# Fitting a nanobody to a helical protein surface

The target is a bacterial nucleotidyltransferase substrate binding protein like protein, and its site poses a problem of mixed chemistry. Leucine, valine and aromatic side chains on neighbouring helices lie among lysines, carboxylates and exposed backbone. A binder has to cover nonpolar surface while compensating any polar group it takes out of water.

Target sequence: MLQKIHDKLEKLEKALEKLEFMLSKGIDKDRAYIDSSIQRFEFVFELFWKSLKAFLEYVGKPAIFPRQIFEEAYKGNLIDEEKTWLQMMKDRNQISHSYDESLADDIYNNIKTYLPILKGTFSKLKSLETDLVTNK

Starting nanobody (VHH): QVQLVESGGGLVQPGGSLRLSCAASGSISRMQLMGWYRQAPGEQRESVASMLLQRMAIYADSVKGRFTISRDNAKNTVALQMNSLKPEDTAVYYCHARNNVNGRQNDYWGQGTQVTVSS

The predicted pose of the binder on its target:
């Protein structure tokens, strides 16, 4: 159970580092950096809700769907902002359903505003895992 | 040897309140997770409320807003304040605790305390 949480947070950390790196490169003429940033965000978002799911399973409140997972995570104080996570979910779903450069630009700009929230939430989850492992 | 001791059960009228308490004794390690499960006759045991350290509290949908879990990590104790009790809350309530020692997860259960909500 704790190993599952550890493995997901380890992957999430690496995915966050890659997303932050790609966002730091800005925009390029061929849109490669924008497209890579959006793809990295998709991985980060998936790893986040799966990490939250693993914590919920550990405490005996399994949830299956991302919307339910964010609701329970907010109620349990794992995340501080339910609205922002639901907006992330909306943006991630729109990526899957259409190709539109205007939409991609909007999502890219949103991802830049999400990054501090993603990093802060990761730090909170990692701190919680560390406390569990050290028998504090 | 770890033992969980529950107290505070009893008979109350609908709309009444009870406070359950549980202490873990015999452990030199803090419990990472403490909480409450319940089982009515003919039903499976279900999670009521759990608290991971003092950082994450989770409740069953059926008790949200009426029950409040709290912990004292220094004493390895957990409490459940149950307000606005309903007949469907009638069950045996079991204390649950979890720790991890040398990478091994251990789960401990109390013997249970009866809560009866009846006119």
């Amino acid at each position: 159970m704790l190993q599952k949480i550890h493995d997901k947070l380890e992957k999430l950390e690496k995915a966050l580092e890659k997303l932050e790196f790609m966002l730091s490169k800005g925009i390029d003429k061929d849109r490669a950096y924008i497209d890579s940033s959006i793809q990295r965000f998709e991985f980060v978002f998936e790893l986040f809700w799966k990490s939250l799911k693993a914590f919920l399973e550990y405490v005996g409140k399994p949830a299956i769907f991302p919307r339910q997972i964010f609701e329970e995570a907010y109620k349990g104080n794992l995340i501080d902002e339910e609205k922002t996570w639901l907006q992330m979910m909306k943006d991630r779903n729109q990526i899957s359903h259409s190709y539109d450069e205007s939409l991609a630009d909007d999502i890219y700009n949103n991802i830049k505003t999400y990054l501090p929230i993603l990093k802060g939430t990761f730090s909170k989850l990692k701190s919680l895992e560390t406390d569990l492992v050290t028998n504090k | 040897q770890v033992q969980l001791v529950e107290s505070g059960g009893g008979l109350v009228q609908p709309g009444g309140s009870l406070r359950l308490s549980c202490a873990a004794s015999g452990s030199i390690s803090r419990m990472q997770l403490m909480g409450w499960y319940r089982q009515a006759p003919g039903e499976q045991r279900e999670s009521v409320a759990s608290m991971l350290l003092q950082r994450m509290a989770i409740y069953a949908d059926s008790v949200k807003g009426r029950f409040t879990i709290s912990r004292d990590n220094a004493k390895n104790t957990v409490a459940l304040q149950m307000n606005s009790l309903k007949p469907e809350d009638t069950a045996v309530y079991y204390c649950h605790a979890r720790n991890n020692v040398n990478g091994r997860q251990n789960d401990y259960w109390g013997q249970g305390t009866q809560v009866t909500v009846s006119s």

Numbering runs sequentially along each chain and follows no antibody scheme. Target residues are labelled as such, and all others belong to the binder. Every structure and outcome here is predicted by a model, not measured, and real binding may differ. Each trial is compared with the parent sequence, meaning the best design so far.

## Trial 1

Arg55→Tyr in CDR2 is paired with Asn100→Phe in CDR3. Arg55 forms a salt bridge with target Asp131 and hydrogen bonds to target Ser127 and the backbone of target Lys124. Asn100 rests against target Leu2, and its backbone bonds to target Asn135.

Predicted affinity falls sharply, and the variant has no reliable placement. Losing the salt bridge is a plausible cause, but the two substitutions cannot be separated.

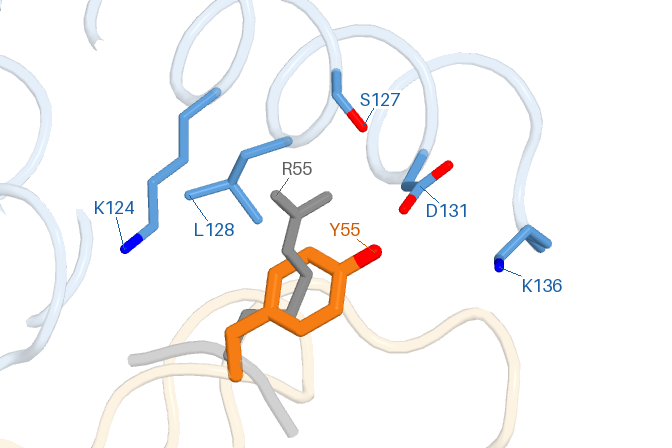
Arg55→Tyr overlaid on the parent's pose, with the old side chain in gray, the new one in orange, and target residues including Lys124, Ser127 and Asp131 in blue. Throughout, dashed lines are the polar contacts of just the one model drawn; the text follows the consensus of the predictions, so the two can differ.

## Trial 2

Arg98→Ile changes a CDR3 residue that lies against target Tyr58 and hydrogen bonds to its backbone.

The variant underperforms badly in silico, with no dependable pose. Isoleucine is shorter and its side chain cannot donate a hydrogen bond, which suggests that this position needs reach and a polar tip.

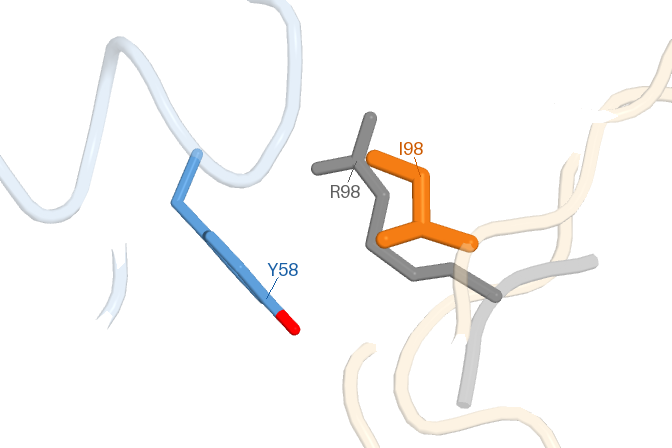
Arg98→Ile beside target Tyr58.

## Trial 3

Ser50→Tyr in CDR2 joins Asn100→Glu and Gln105→Thr in CDR3. Ser50 hydrogen bonds to the backbone of target Val59, Asn100 meets target Leu2 and Asn135, and Gln105 touches target Met1.

Predicted affinity falls. Tyr50 keeps the backbone bond and leans on target Val59 and Lys61, Glu100 bonds to the backbone of target Met1 and Leu2, and Thr105 only grazes target Met1. Meanwhile, target Lys61 loses its hydrogen bond with binder Tyr59 and its salt bridge with binder Asp61, which may outweigh the gains.

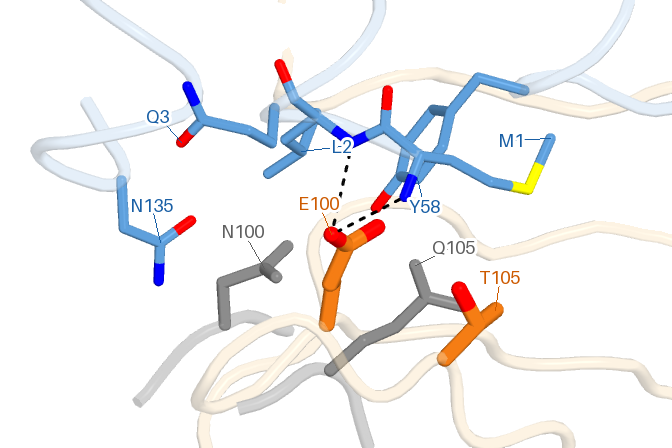
Asn100→Glu and Gln105→Thr near target Met1, Leu2, Tyr58 and Asn135.

## Trial 4

Leu33→Gly in CDR1 comes with Tyr59→Gly in CDR2. Leu33 covers target Val59, and the backbone of Tyr59 hydrogen bonds to target Lys61.

The fall in predicted affinity is large, and no clear binding geometry emerges. The glycines probably cost nonpolar contact and loosen the backbone, although their shares are unknown.

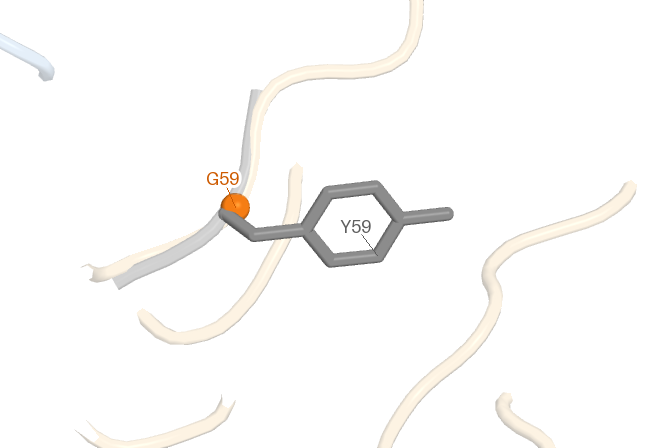
Tyr59→Gly overlaid on the parent's pose.

## Trial 5

Ser50→Glu replaces the hydroxyl that bonds to the backbone of target Val59.

This design underperforms by a wide margin in silico and cannot be placed with confidence. The bulkier tyrosine kept the bond in trial 3, so charge is a likelier problem than size: a carboxylate cannot donate a hydrogen bond to a backbone carbonyl and is costly to bury.

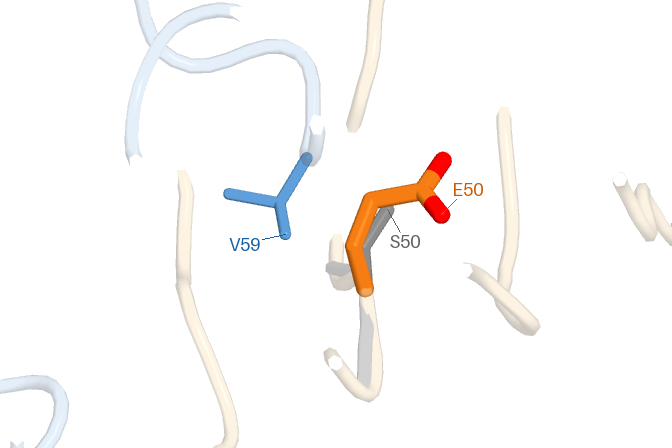
Ser50→Glu overlaid on the parent's pose, beside target Val59.

## Trial 6

Ala57→Thr alters a CDR2 residue in only glancing contact with target Lys75 and Gly76.

Predicted affinity rises, and Thr57 enters the parent sequence. It forms a backbone-to-backbone hydrogen bond with target Gly76, while binder Met56 loses contact with that glycine. Because the new bond uses the main chain, the β-branched side chain may help indirectly by favoring an extended conformation.

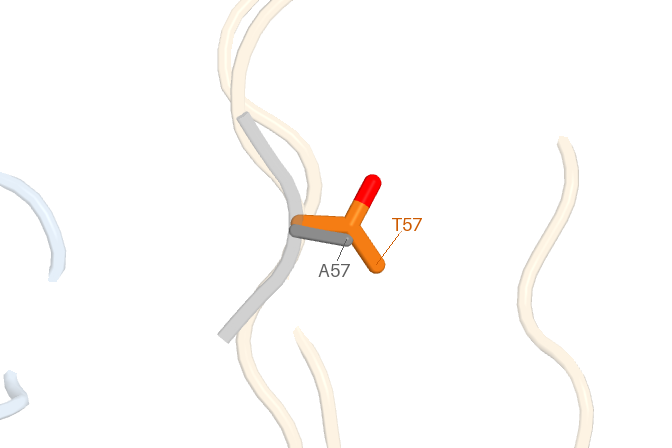
Close-up of Ala57→Thr.

## Trial 7

CDR1 receives Ser29→Gly, Gln32→Asn and Leu33→Tyr. Ser29 brushes target Asn135, Gln32 hydrogen bonds to target Tyr58 and the backbone of target Leu132, and Leu33 sits on target Val59.

In silico, the variant greatly underperforms its parent. Gly29 makes no consistent contact, Asn32 holds target Leu132 but not target Tyr58, and Tyr33 stays on target Val59. The shorter amide or the bulkier ring could contribute, but these modest contact changes do not fully explain the loss.

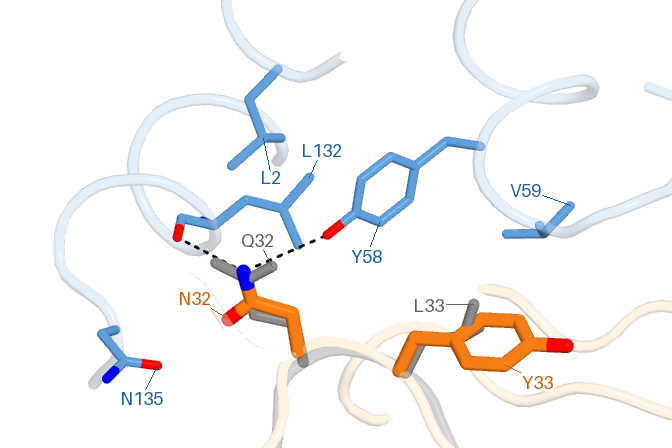
Gln32→Asn and Leu33→Tyr with target Tyr58, Val59, Leu132 and Asn135.

## Trial 8

Ser50→Ile, Leu52→Ile and Arg55→Ile all lie in CDR2. In the current parent, Ser50 only skims target Val59, Leu52 nestles among target Tyr58, Val59, Leu128 and Leu132, and Arg55 pairs with target Asp131.

Predicted affinity drops steeply, and the nanobody adopts a different pose. Ile50 is marginally near target Asn135, Ile52 retains only target Leu132, and Ile55 moves to target Val59 and Lys61. The original polar groups and leucine shape may together set the loop's position.

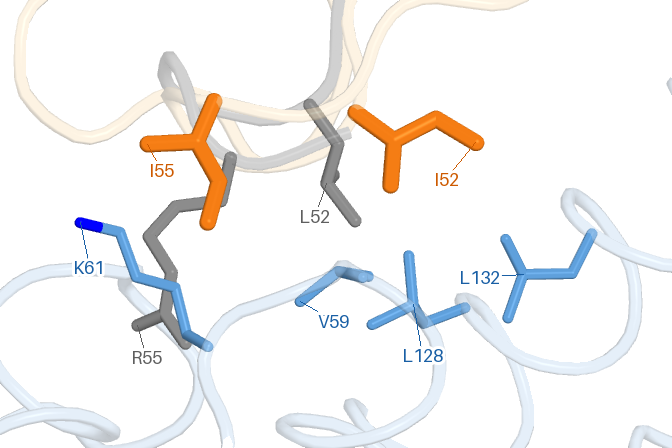
Arg55→Ile and Leu52→Ile, with the parent overlaid on the variant's pose, near target Val59, Lys61, Leu128 and Leu132.

## Trial 9

Arg55→Lys exchanges one cation for another. Besides pairing with target Asp131, the arginine touches target Leu128 and bonds to target Ser127 and the backbone of target Lys124.

The lysine variant underperforms in silico. The salt bridge and leucine contact survive, but both hydrogen bonds disappear. Arginine's branched guanidinium group probably serves several partners at once more readily than a single amine can.

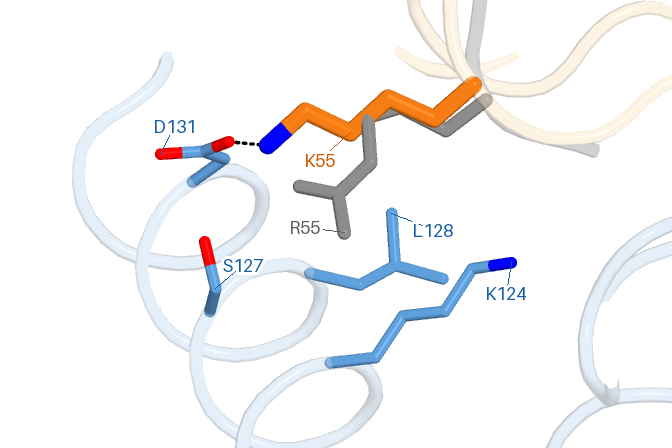
Arg55→Lys with target Lys124, Ser127, Leu128 and Asp131.

## Trial 10

Leu33→Asp and Ile58→Gly change two residues that flank target Val59. Ile58, in CDR2, also contacts target Lys61.

Predicted affinity falls a long way, leaving no trustworthy pose. A charge on one side of the target valine and a cavity on the other would likely break up its hydrophobic cover.

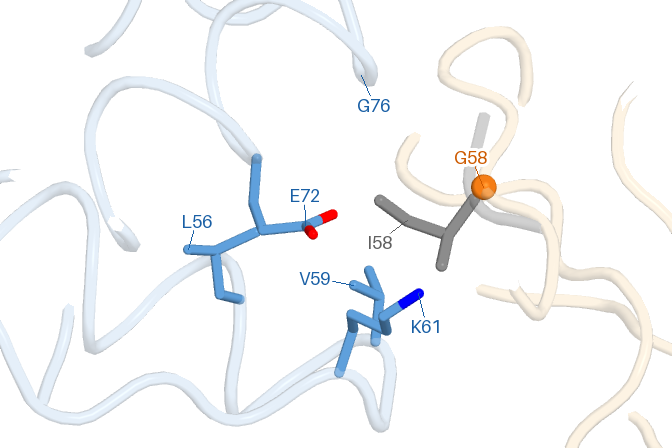
Ile58→Gly overlaid on the parent's pose, near target Leu56, Val59 and Lys61.

## Trial 11

Ile58→Asp is combined with Arg98→Lys. Ile58 lies against target Val59 and Lys61, while Arg98 engages target Tyr58.

The pair underperforms severely in silico, and the binding geometry is uncertain. Aspartate probably suits the nonpolar patch poorly, and lysine may not reproduce arginine's hydrogen bonding, but neither effect is isolated.

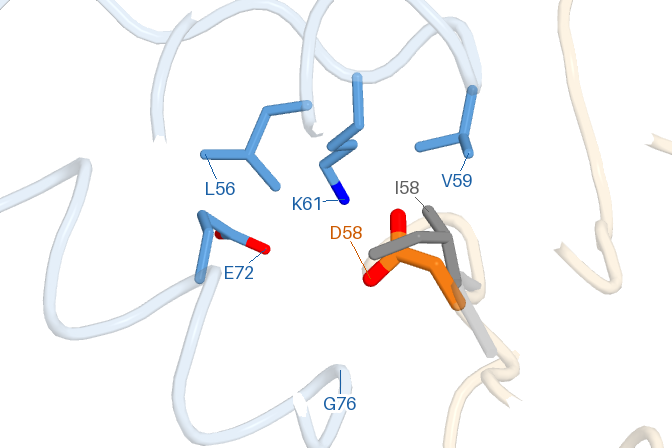
Ile58→Asp overlaid on the parent's pose, near target Val59, Lys61 and Glu72.

## Trial 12

The substitutions are Arg30→Thr in CDR1 and Arg98→Asn. Arg30 rests on target Asn135, and Arg98 both contacts target Tyr58 and bonds to its backbone.

Predicted affinity falls. Thr30 scarcely reaches target Asn135 and Lys136. Asn98 makes a hydrogen bond to target Tyr58 without arginine's close packing, and binder Gln32 loses its bond to that tyrosine. A short polar group at position 98 seems to do only part of arginine's job, though Thr30 may share the cost.

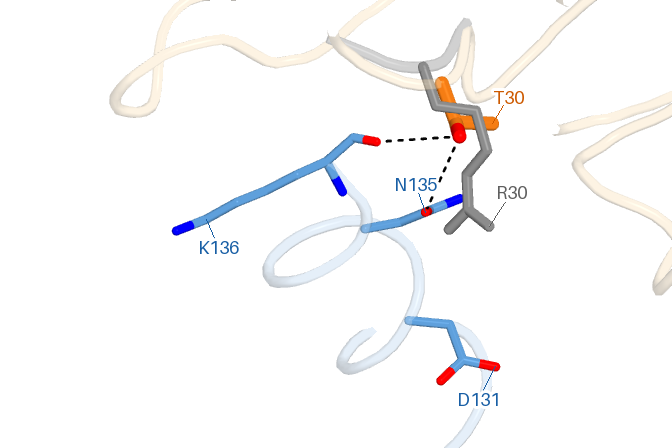
Arg30→Thr near target Asp131, Asn135 and Lys136.

## Trial 13

CDR2 takes Leu53→Asn and Thr57→Ile. Leu53 lies across target Asp131 and Leu132, and Thr57 makes the main-chain bond with target Gly76.

A large fall in predicted affinity follows. Both new residues make only faint contact, the bond to target Gly76 is gone, and Gln32 loses its hydrogen bonds. Reduced nonpolar contact at position 53 may contribute. Isoleucine is also β-branched, so branching alone does not appear to secure the bond at position 57.

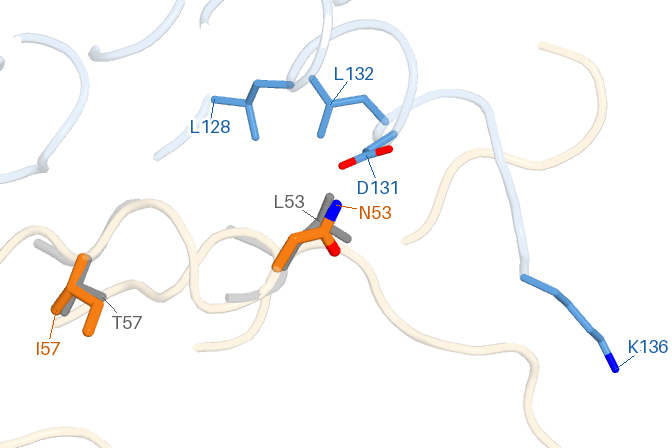
Leu53→Asn and Thr57→Ile with target Leu128, Asp131 and Leu132.

## Trial 14

Leu53→Met, Arg55→His and Tyr59→Asn are made together. Leu53 contacts target Asp131 and Leu132, Arg55 forms the salt bridge to that aspartate, and the Tyr59 backbone bonds to target Lys61.

The design underperforms heavily in silico and finds no convincing pose. Histidine, shorter and mostly neutral, is unlikely to preserve the salt bridge, but the other substitutions may matter too.

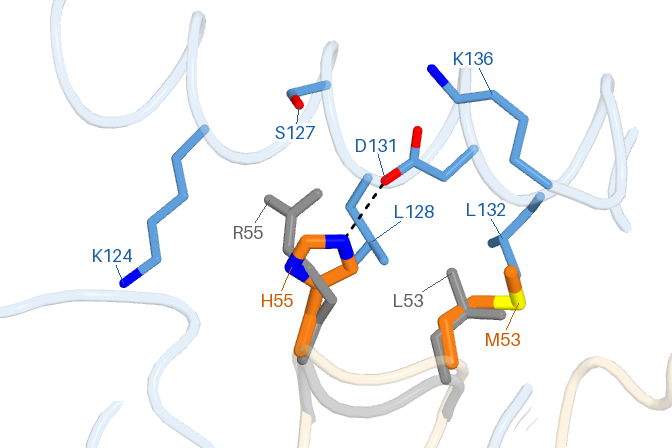
Arg55→His and Leu53→Met with target Ser127, Leu128, Asp131 and Leu132.

## Trial 15

Met56→Leu and Ile58→Phe in CDR2 accompany Gln105→Asp. Met56 touches target Leu56, Val59 and Leu78, Ile58 meets target Val59 and Lys61, and Gln105 rests on target Met1.

The variant outperforms its parent in silico, and all three substitutions carry forward. Phe58 spreads over target Leu56, Val59, Lys61, Gly76 and Leu78, while binder Leu56 turns toward target Asn77 and Leu128. Asp105 bonds to the backbone of target Met1, and Asp61 gains a salt bridge with target Lys75. Fuller nonpolar coverage may offset the hydrogen bonds lost by Gln32 and Arg55, though this trial cannot assign credit.

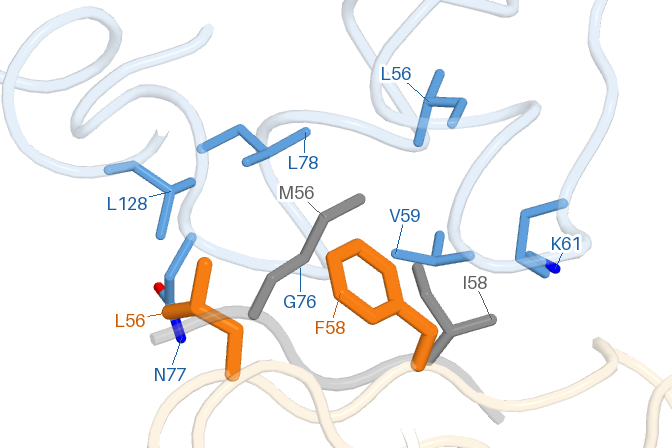
Ile58→Phe and Met56→Leu among target Leu56, Val59, Lys61, Leu78 and Leu128.

## Trial 16

Leu52→Phe is paired with Asn100→Val. Leu52 sits among target Tyr58, Val59, Leu128 and Leu132, and Asn100 touches target Leu2.

Predicted affinity rises, so both join the parent sequence. Phe52 reaches target Phe55 and gives up target Leu128, which binder Leu53 now contacts. Val100 spans target Leu2 and Leu132, Asp105 switches its hydrogen bond to target Tyr58, and Gln32 bonds to target Asn135. Together, the substitutions probably fill the nonpolar surface between the helices more completely.

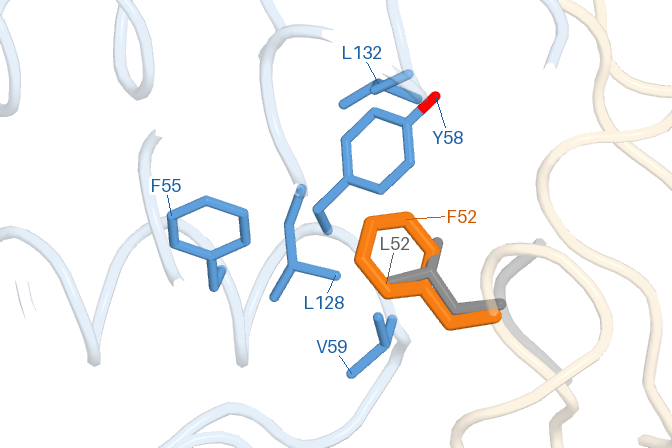
Leu52→Phe among target Phe55, Tyr58, Val59, Leu128 and Leu132.

## Trial 17

Leu53→His replaces a side chain lying along target Leu128, Asp131 and Leu132.

Predicted affinity falls far below the parent's. His53 touches target Asp131 and bonds to its backbone but leaves both leucines, and Phe52 slips off target Phe55. The new hydrogen bond apparently does not repay the lost hydrophobic contact.

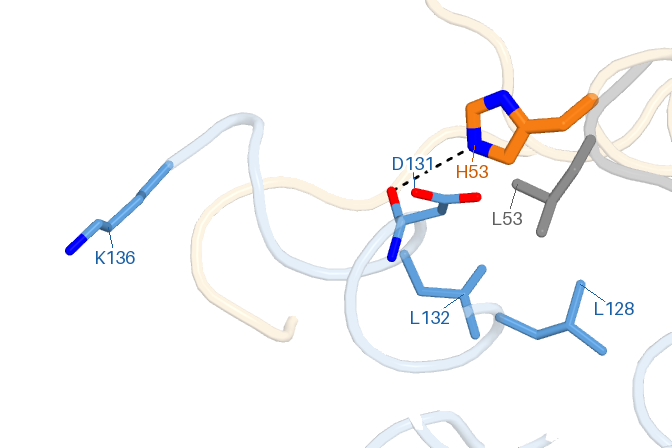
Leu53→His with target Leu128, Asp131, Leu132 and Lys136.

## Trial 18

Phe58→Ile restores the starting residue where the ring contacts target Leu56, Val59, Lys61, Gly76 and Leu78.

The reversion strongly underperforms in silico. Ile58 reaches only target Val59 and Lys61, the hydrogen bonds from binder Ser50 and Tyr59 vanish, and framework Ser47 leaves target Gly60. This single substitution isolates the value of Phe58 in this parent, where the ring probably both fills the patch and steadies its neighbours.

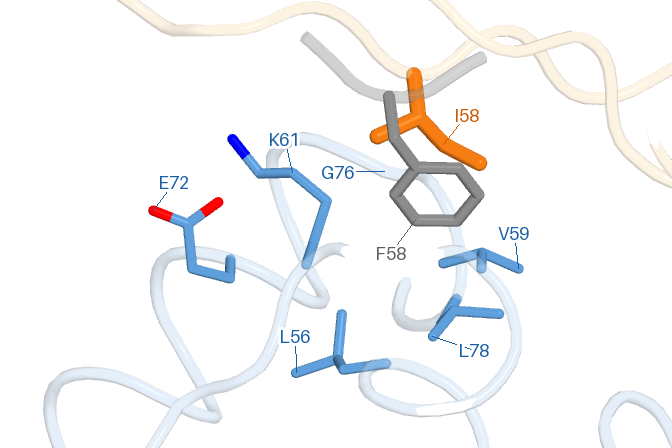
Phe58→Ile with target Leu56, Val59, Lys61, Gly76 and Leu78.

## The resulting design and what the target favors

The best design is that of trial 16, carrying Leu52→Phe, Met56→Leu, Ala57→Thr, Ile58→Phe, Asn100→Val and Gln105→Asp. It far outperforms the starting nanobody in silico, and its interface is predicted with confidence.

Final sequence: QVQLVESGGGLVQPGGSLRLSCAASGSISRMQLMGWYRQAPGEQRESVASMFLQRLTFYADSVKGRFTISRDNAKNTVALQMNSLKPEDTAVYYCHARNVVNGRDNDYWGQGTQVTVSS

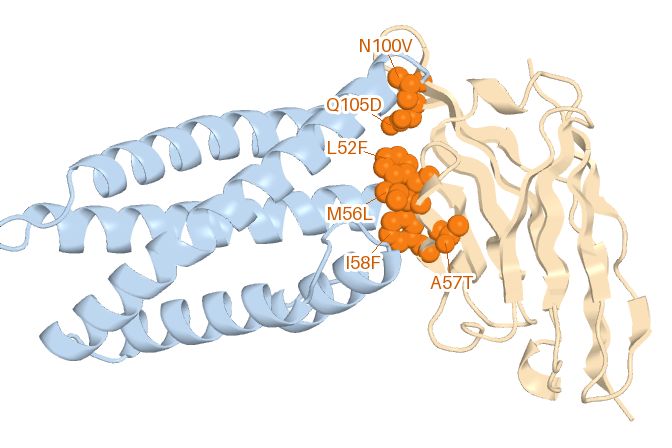
The whole final complex, with the target in pale blue, the binder in pale orange and the side chains that differ from the start as orange spheres.

The predictions favor a hydrophobic interface carried mainly by CDR2. The clearest evidence supports an aromatic ring at binder position 58, over target Leu56, Val59 and Leu78, and leucine at position 53, against target Leu128 and Leu132. Binder Leu33, Phe52, Leu56 and Val100 extend this surface, although they are tested only in combinations.

Around that core, the predictions favor specific polar residues: Arg55 for target Asp131, Arg98 for target Tyr58, Ser50 for the backbone of target Val59, and Thr57 for main-chain pairing with target Gly76. They disfavor a carboxylate at position 50, polar residues at 53, shorter replacements for Arg55 or Arg98, and combinations that put glycine or aspartate at 33 or 58.